Student: The target is a CobQ/CobB/MinD/ParA nucleotide binding domain protein from Sutterellaceae: MKKISIMNQKGGVGKSMLASQFAFYCALKLNLHVLFVDLDQQGNSTKVLRSSGLAKQSAKTAGQLIYNGGTIPEKDEFLIVGADPLLAHLESEGKASYNKFIKNFYLTLNEIKENYDVCIFDTSPTPDVRAVCALALSDYAISPIELNQEALDGVQALYKDIEKVQAINPELNFLGLLPNRVVSNPFQKENLRDLVLAYGKILLKGSDGKAVCIPSRSAISEAQAQGRPVWTGDKSTAEKVWREIRRVFEALAQAMCLESRAVEIIKEE

The starting nanobody, numbered sequentially along its chain, is: QLQLVESGGGLVQAGGSMRLSCAASRNIFLLAVGWHRQAPGKQRELVAKIAFDDIDYADSVKGRFTISRDNTKNTVYLQMNSLKVEDTAVYYCAAESLRSGVEGWGQGTQVTVSS

The two are predicted to dock like this:
């Protein structure tokens, strides 16, 4: 089971969209068994995935598993460990509790690791206990970033937070920054150029070695509101949006070394 | 990569005590670290293992041996008390990453218990 944390410096709109849509991609395009863990107390990703009817919500919640540990009994191939109110209390916990919480999370996930190909954490935007628990156990991390000056100014602080977690998880591979809500205008082109000049080595890249971006499209917001994969719905709109974002999900899956699950052929008559 | 260096072995009289140390090249918090031993002509056996705060001992050493760790020094210890001639072996430190399953083994340290 490969584990990825979706993180953000500030409460942005791109984190939950990236996490939930990548979960749909892994489950439906790669035919993978997906475990989704929602560590954001707002529960936006839980709502999107549950509304789809494509994933089952576990009776166990993320806060319960961190606080108390326990077993995830479900065997569903696309499973949500949803957000709950206990996640808000984790923000107030002192660092002395972090070892217990990481242990609880490890034991629960390790028990079911053979049931899932990928685990996706939708984390909190700051290095609190929720983000630390997810990142301490993750193989990969990625951060969407909006192309504005406030987000760009925060990139150095983001790197310092990643380095602190890498002290306890030196195998954590930060896949980089992913520009989100990119529009084609002269102002945004300048901001993207500045990002590439300052941080181009750390941008997620496609197979052609060029940075990938998530475009600003109302169809993405609509799919999130409707709880569905962005490539579904109206045929012409679905094909257009898929062409624009497929490079992002392919680049991310390639960076994680994710491979499509072969369709199992049942030969019994 | 994960490197492990044992120290503290040597000669001791039966009934005596000895402490082995295993220094890791990385942070040990997310490692499962164990001590194994191999007596002459025998298979290597697990003696003690620690992962987080969970500790397991082989039945032959329960109550006599204590495994512990110091995360600030990236070191795991095996305190061996009430040593018996049967405890004579080469002692190996081994660790496994709880996240990735990557393993590492030390070179071993000789423990000889004389009657």
């Amino acid at each position: 089971m490969k584990k990825i944390s979706i993180m953000n410096q500030k409460g942005g709109v791109g984190k939950s969209m990236l996490a939930s849509q990548f979960a749909f991609y892994c489950a439906l395009k790669l035919n993978l068994h997906v475990l989704f863990v929602d560590l954001d107390q707002q529960g936006n990703s839980t709502k999107v995935l549950r509304s789809s009817g494509l994933a089952k919500q576990s009776a166990k919640t993320a806060g319960q598993l961190i606080y108390n540990g326990g077993t995830i009994p479900e065997k569903d191939e696309f499973l949500i460990v949803g957000a709950d109110p206990l996640l808000a209390h984790l923000e107030s916990e002192g660092k002395a509790s972090y070892n217990k919480f990481i242990k609880n999370f490890y034991l629960t996930l390790n028990e079911i690791k053979e049931n899932y190909d990928v685990c996706i954490f939708d984390t909190s935007p700051t290095p609190d206990v929720r983000a630390v628990c997810a990142l301490a156990l993750s193989d990969y991390a990625i951060s969407p970033i909006e192309l504005n000056q406030e987000a760009l100014d925060g990139v150095q602080a983001l790197y310092k937070d990643i380095e602190k977690v890498q002290a306890i998880n030196p195998e954590l591979n930060f896949l980089g920054l992913l520009p989100n809500r990119v529009v084609s205008n002269p102002f945004q082109k300048e901001n993207l150029r500045d990002l590439v000049l300052a941080y181009g080595k750390i941008l997620l890249k496609g197979s052609d070695g060029k940075a990938v971006c998530i475009p600003s499209r109302s169809a993405i917001s609509e799919a999130q509101a409707q709880g569905r994969p962005v490539w579904t719905g109206d045929k012409s709109t679905a094909e257009k949006v898929w062409r624009e974002i497929r490079r992002v999900f392919e680049a991310l899956a390639q960076a994680m070394c994710l491979e499509s699950r072969a369709v199992e052929i049942i030969k019994e008559e | 990569q994960l490197q492990l260096v044992e120290s503290g072995g040597g000669l001791v009289q039966a009934g005596g005590s000895m402490r082995l140390s295993c220094a890791a090249s990385r942070n040990i918090f997310l490692l499962a670290v164990g001590w194994h031993r191999q007596a002459p002509g025998k298979q290597r056996e697990l003696v003690a293992k620690i992962a987080f705060d969970d500790i397991d001992y082989a039945d032959s050493v329960k109550g006599r041996f204590t495994i512990s760790r110091d995360n600030t020094k990236n070191t795991v210890y095996l305190q061996m008390n009430s040593l018996k001639v049967e405890d004579t072996a080469v002692y190996y430190c081994a660790a496994e990453s709880l996240r990735s399953g990557v393993e590492g083994w030390g070179q071993g340290t000789q423990v000889t218990v004389s009657s």

Tutor: Every structure and binding outcome here is computed rather than measured.

Student: What happens on mutating the nanobody's leucine 30 and phenylalanine 52 both to isoleucine?

Tutor: The variant scores far below its parent, the starting design. There, Leu30 in CDR1 rests against target Ala136, and Phe52 in CDR2 against target Lys103 and Tyr106. The variant has no reliable pose. Beta-branched isoleucine may fit these helical surfaces poorly, but the two effects cannot be separated.

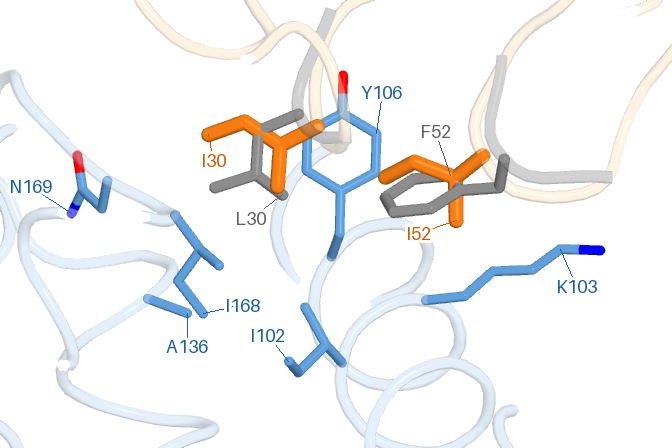
Isoleucines 30 and 52 overlaid on the parent's pose near target Lys103, Tyr106 and Ala136, with old side chains gray, new ones orange and target residues blue. These views use one predicted model apiece and draw its polar contacts as dashes; the discussion ignores those that don't recur across predictions.

Student: What about phenylalanine 52 to leucine, glutamate 96 to leucine and arginine 99 to asparagine?

Tutor: This is predicted to bind far more weakly. In the parent's CDR3, Glu96 has no lasting contact, while Arg99 forms salt bridges with target Asp139 and Glu171. That positive charge and the Phe52 ring disappear together, and without a dependable pose the cause stays open.

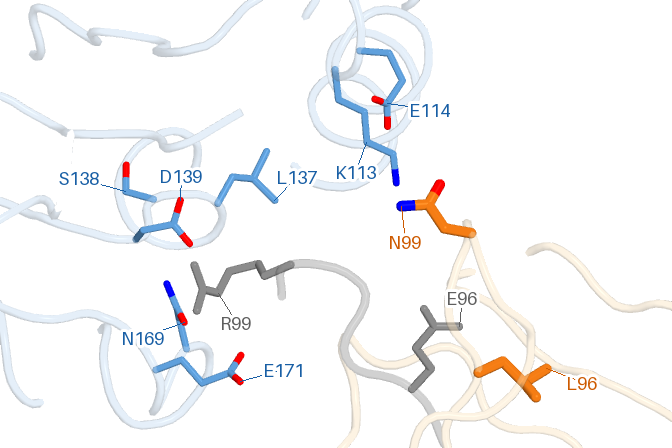
Binder Asn99 and Leu96 overlaid on the parent's pose, with target Leu137, Asp139 and Glu171.

Student: And phenylalanine 29 to histidine alone?

Tutor: The modelled interface deteriorates sharply. Phe29 in CDR1 lies against target Asn99 and Ile102, and with histidine the nanobody cannot be placed confidently. Histidine keeps a ring but is smaller and more polar, so this patch probably needs a hydrophobic partner.

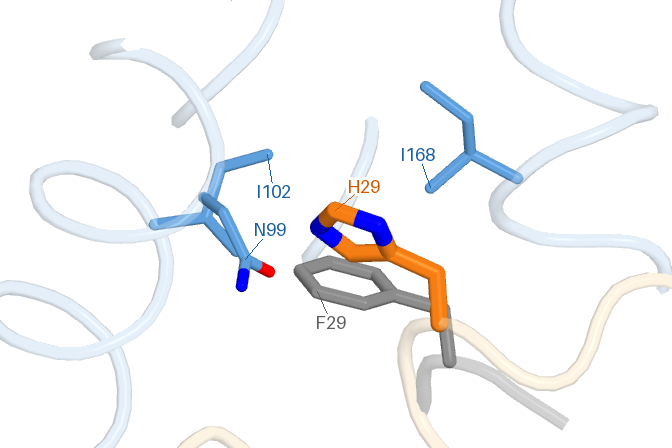
Phenylalanine 29 to histidine, beside target Asn99, Ile102 and Ile168.

Student: How do phenylalanine 52 to tyrosine, leucine 98 to isoleucine and serine 100 to asparagine fare?

Tutor: They are far inferior by the score. The parent's Phe52 and Leu98 both touch target Tyr106, Leu98 also through a backbone hydrogen bond, and Ser100 hydrogen-bonds to target Glu171. An added hydroxyl, a shifted branch and a longer polar group look mild, yet together they leave no convincing pose.

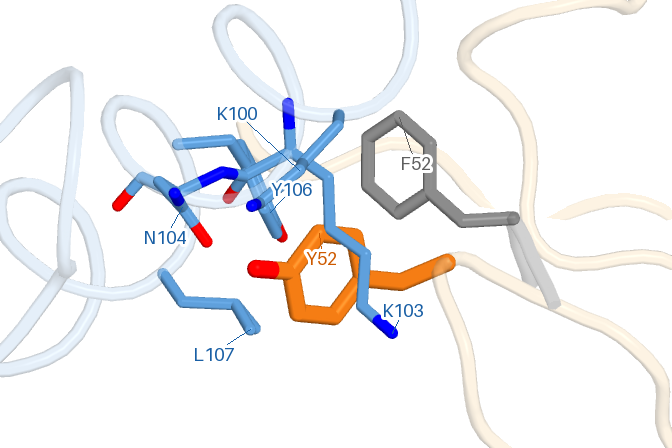
Binder Tyr52 overlaid on the parent's pose, near target Lys103, Tyr106 and Leu107.

Student: What of alanine 51 to methionine with valine 102 to lysine?

Tutor: The modelled interface improves, and this variant becomes the parent. Met51 in CDR2 just reaches target Leu107, where alanine has no steady contact. Lys102 in CDR3 loses valine's faint touch on target Glu171. Elsewhere, binder Asn27 meets target Ala167, and binder Asp53 gains a salt bridge to target Lys103. However, Leu98 loses its backbone hydrogen bond, and binder Arg99 loses its bridge to Glu171 and nears the target's like-charged Lys3. These mixed shifts single out neither mutation.

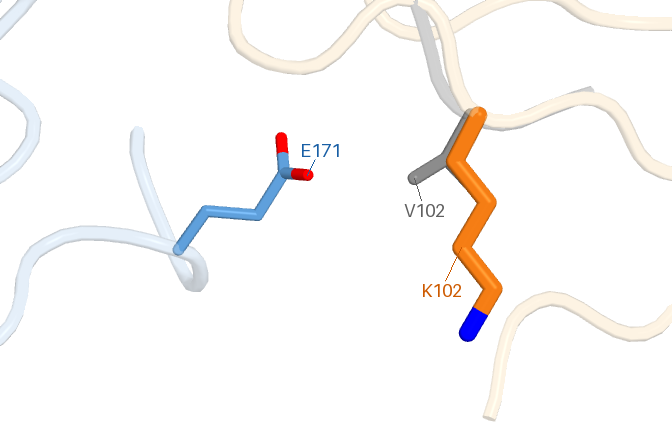
Valine 102 to lysine, with target Glu171.

Student: Suppose we mutate serine 97 to valine, arginine 99 to asparagine and serine 100 to threonine.

Tutor: That is predicted to boost binding, and all three carry forward. Binder Asn99 gives up arginine's salt bridge to target Asp139, stays against target Leu137, hydrogen-bonds to target Asn169 and makes a backbone hydrogen bond with target Lys3. Removing a positive charge near Lys3 may help. Both serines' hydrogen bonds to target Glu171 go, with Thr100 leaning on that residue and Val97 only grazing it, so the net gain could conceal a cost.

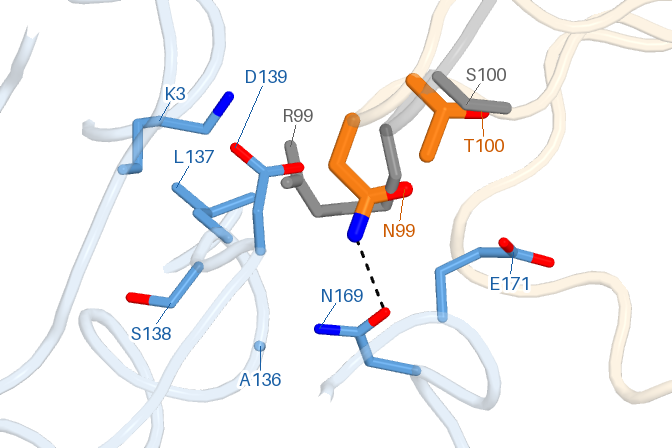
Arginine 99 to asparagine and serine 100 to threonine, near target Lys3, Leu137, Asn169 and Glu171.

Student: What does phenylalanine 52 to aspartate do?

Tutor: It is predicted to diminish binding greatly, and no trustworthy pose remains. Aspartate might seem a partner for target Lys103, but lysine also has a long hydrocarbon stem. The ring presumably covers that stem and target Tyr106 as a short carboxylate cannot.

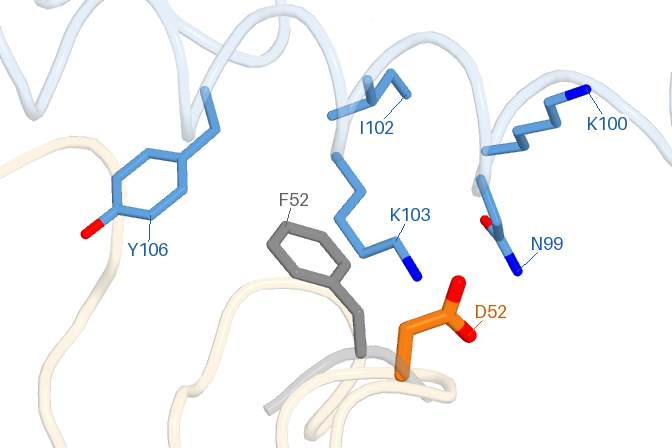
Phenylalanine 52 to aspartate, beside target Lys103 and Tyr106.

Student: And leucine 30 to tyrosine?

Tutor: It scores far below the parent. Leu30 now nestles against target Ala136 and Asn169, whereas the variant finds no settled position. Tyrosine is plausibly too bulky, and a snug, shape-sensitive site would also fit the earlier variant containing Ile30.

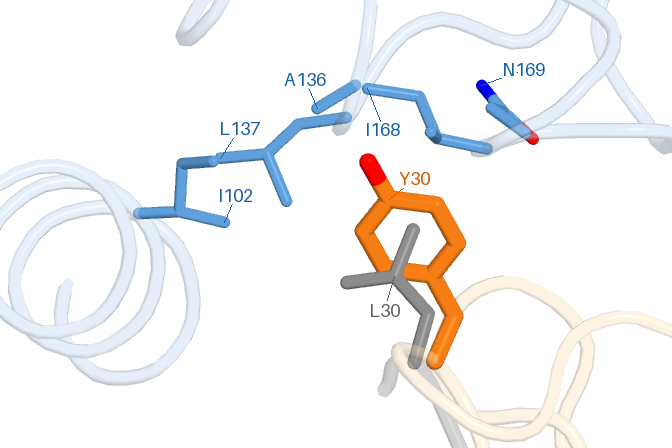
Leucine 30 to tyrosine, near target Ala136, Ile168 and Asn169.

Student: How about leucine 98 to valine and lysine 102 back to valine?

Tutor: Predicted binding is much weaker. The shorter Val98 still touches target Tyr106, but Val102 loses the salt bridge that Lys102 makes to target Glu171 in this parent. CDR1 contacts shift too, with Leu30 leaving target Ala136. Reduced hydrophobic reach, lost charge pairing or both could be responsible.

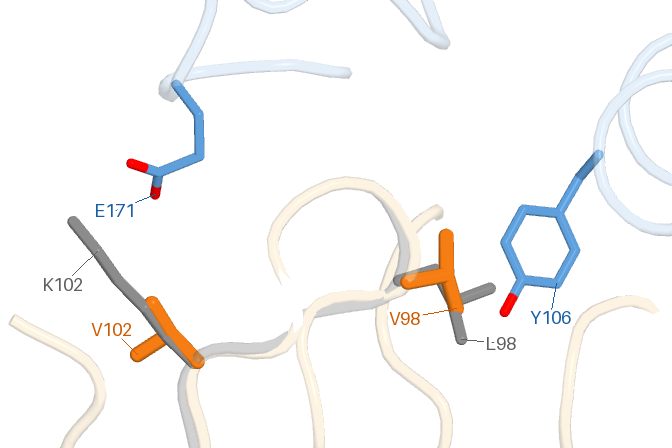
Leucine 98 and lysine 102 to valine, with target Tyr106 and Glu171.

Student: What follows from aspartate 53 to asparagine, valine 97 to tryptophan and leucine 98 to aspartate?

Tutor: The modelled interface deteriorates severely, leaving the placement uncertain. Asn53 lacks the charge that pairs with target Lys103, Trp97 adds bulk where valine skims target Glu171, and Asp98 puts a charge where leucine meets target Tyr106. Any of these could contribute.

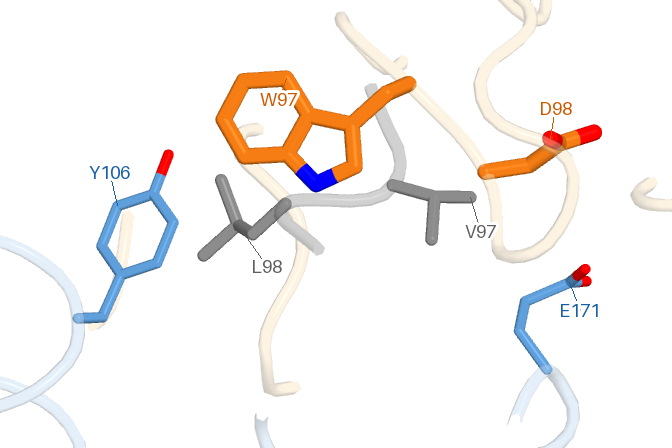
Binder Trp97 and Asp98 overlaid on the parent's pose, with target Tyr106 and Glu171.

Student: And valine 97 back to serine, by itself?

Tutor: This variant is predicted to bind far more tightly and becomes the parent. Ser97 hydrogen-bonds to target Glu171, which valine's side chain cannot do, and binder Thr100 now bonds to it as well, although binder Arg26 loses a hydrogen bond to the backbone of target Ile168. Hydroxyls suit a carboxylate, so the earlier triple mutation probably gains despite its valine.

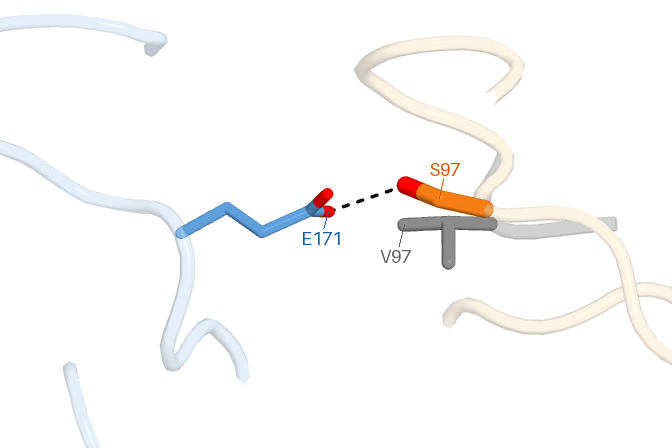
Valine 97 to serine, beside target Glu171.

Student: What about aspartate 54 to tryptophan?

Tutor: It is inferior by the score. This CDR2 position trades a salt bridge with target Lys103 for contact with target Leu107. The added hydrophobic surface apparently does not repay the lost charge pair.

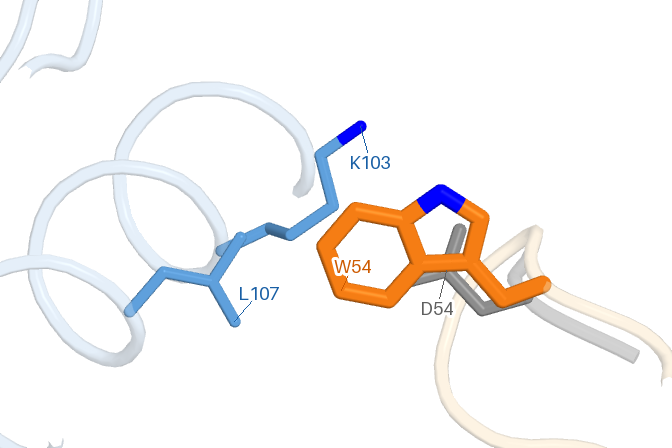
Aspartate 54 to tryptophan, with target Lys103 and Leu107.

Student: In CDR1, what of arginine 26 to serine, asparagine 27 to tyrosine and phenylalanine 29 to isoleucine?

Tutor: Together they score far below the parent. Arg26 lies along target Pro170 and forms a salt bridge with target Glu171, while serine scarcely reaches either. Tyr27 keeps asparagine's contact with target Ile168. Ile29 still meets target Asn99 but loses target Ile102. Binder Leu30 and Asn99 also lose hold of target Asn169, so the losses extend beyond the mutated positions.

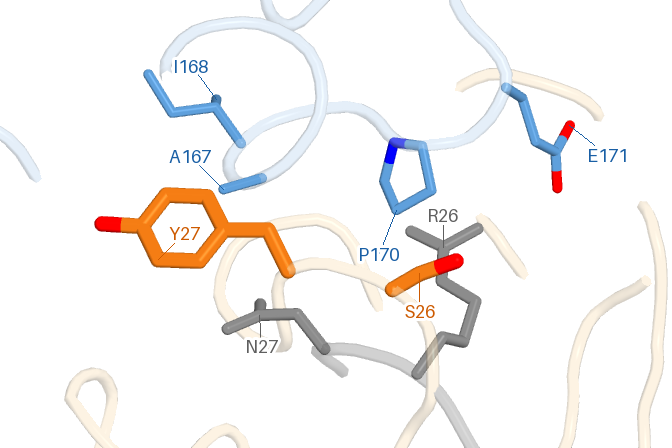
Arginine 26 to serine and asparagine 27 to tyrosine, near target Ile168, Pro170 and Glu171.

Student: How does aspartate 53 to isoleucine compare?

Tutor: It is predicted to diminish binding drastically. Isoleucine cannot replace the salt bridge to target Lys103, and no credible pose emerges. Alongside the result at position 54, this suggests that the lysine favors having both acidic neighbors.

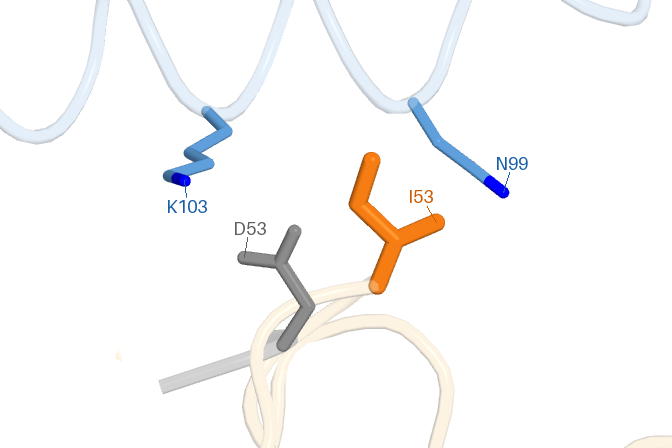
Aspartate 53 to isoleucine, beside target Asn99 and Lys103.

Student: What if we combine leucine 30 to isoleucine, phenylalanine 52 to leucine and threonine 100 to valine?

Tutor: The variant is far inferior by the score and has no well-defined pose. It changes the branching against target Ala136 and Asn169, removes the ring against target Lys103 and Tyr106, and replaces the hydroxyl bonded to target Glu171 with a methyl. Hydrophobicity alone seems insufficient, though each mutation's share is unknown.

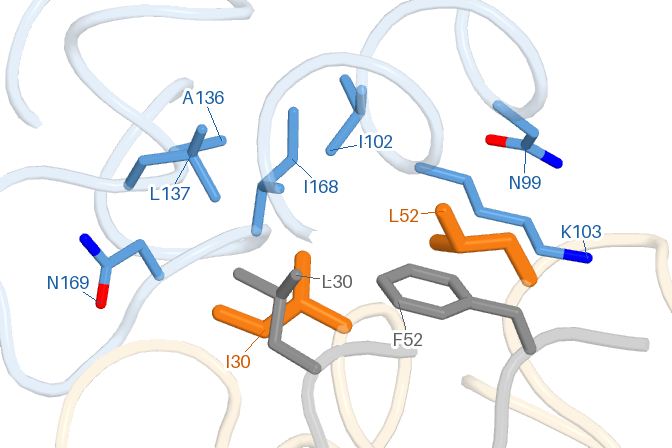
Leucine 30 to isoleucine and phenylalanine 52 to leucine, near target Lys103, Ala136 and Asn169.

Student: And methionine 51 to glutamate, threonine 100 to serine and lysine 102 to arginine?

Tutor: This scores about level with the parent, which is kept. Ser100 preserves the hydrogen bond to target Glu171, and Arg102 only brushes that residue, as Lys102 now does. Glu51, like methionine, has marginal contact with target Tyr106. Keeping the hydroxyl while varying the periphery may explain the tolerance.

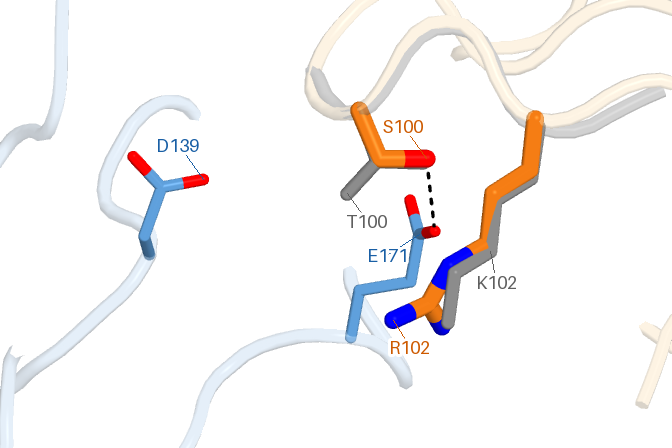
Threonine 100 to serine and lysine 102 to arginine, with target Asp139 and Glu171.

Student: What happens with leucine 31 to tyrosine and threonine 100 to proline?

Tutor: The modelled interface deteriorates greatly. Tyr31 in CDR1 grazes target Pro170 and Glu171, where leucine has no stable contact. Pro100 loses threonine's hydrogen bond to Glu171 and only skims target Asp139. Binder Arg26 and Ser97 lose their bonds to Glu171 too. Proline lacks a donor and constrains the backbone, so it may disturb the whole network, though Tyr31 could contribute.

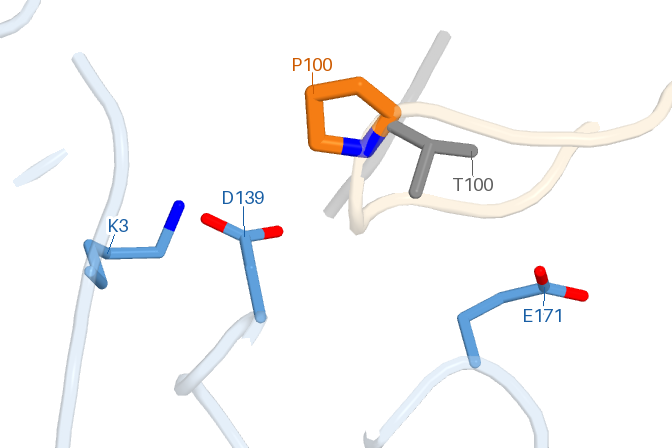
Threonine 100 to proline, near target Lys3, Asp139 and Glu171.

Student: Which design is best overall?

Tutor: The one with serine restored at 97, which scores far above the start and has a confidently predicted interface. It carries alanine 51 to methionine, arginine 99 to asparagine, serine 100 to threonine and valine 102 to lysine.

Its sequence is: QLQLVESGGGLVQAGGSMRLSCAASRNIFLLAVGWHRQAPGKQRELVAKIMFDDIDYADSVKGRFTISRDNTKNTVYLQMNSLKVEDTAVYYCAAESLNTGKEGWGQGTQVTVSS

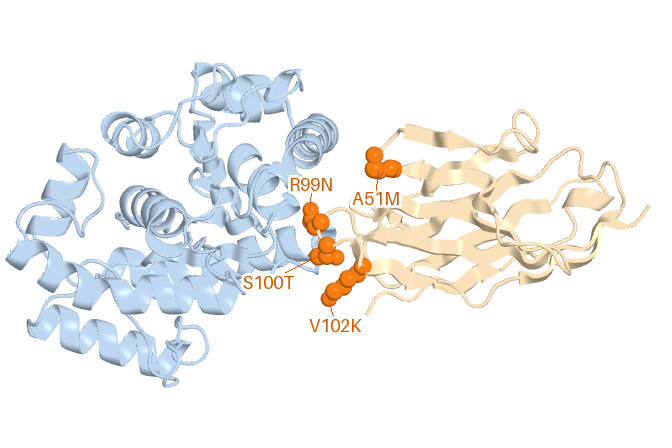
The whole final complex, with the target pale blue, the binder pale orange and side chains that differ from the start as orange spheres.

Student: So what does this target want from a binder?

Tutor: The predictions favor well-fitted hydrophobic side chains against the target's helices: Phe29 on target Ile102, Leu30 on target Ala136, and Phe52 on target Lys103 and Tyr106. Binder Leu98 also covers Tyr106, though its evidence comes only from combined mutations.

Around these, they favor acidic Asp53 and Asp54 facing target Lys103, and small hydroxyl donors facing target Glu171: serine at 97, and threonine or serine at 100. Grouped mutations also support Arg26 reaching Glu171 and a neutral asparagine at binder position 99. Binder positions 51 and 102 appear to allow some variety.

The predictions argue against polar replacements for the phenylalanines, extra bulk at 30, hydrophobic replacements for the aspartates, and removing the hydroxyls that meet target Glu171.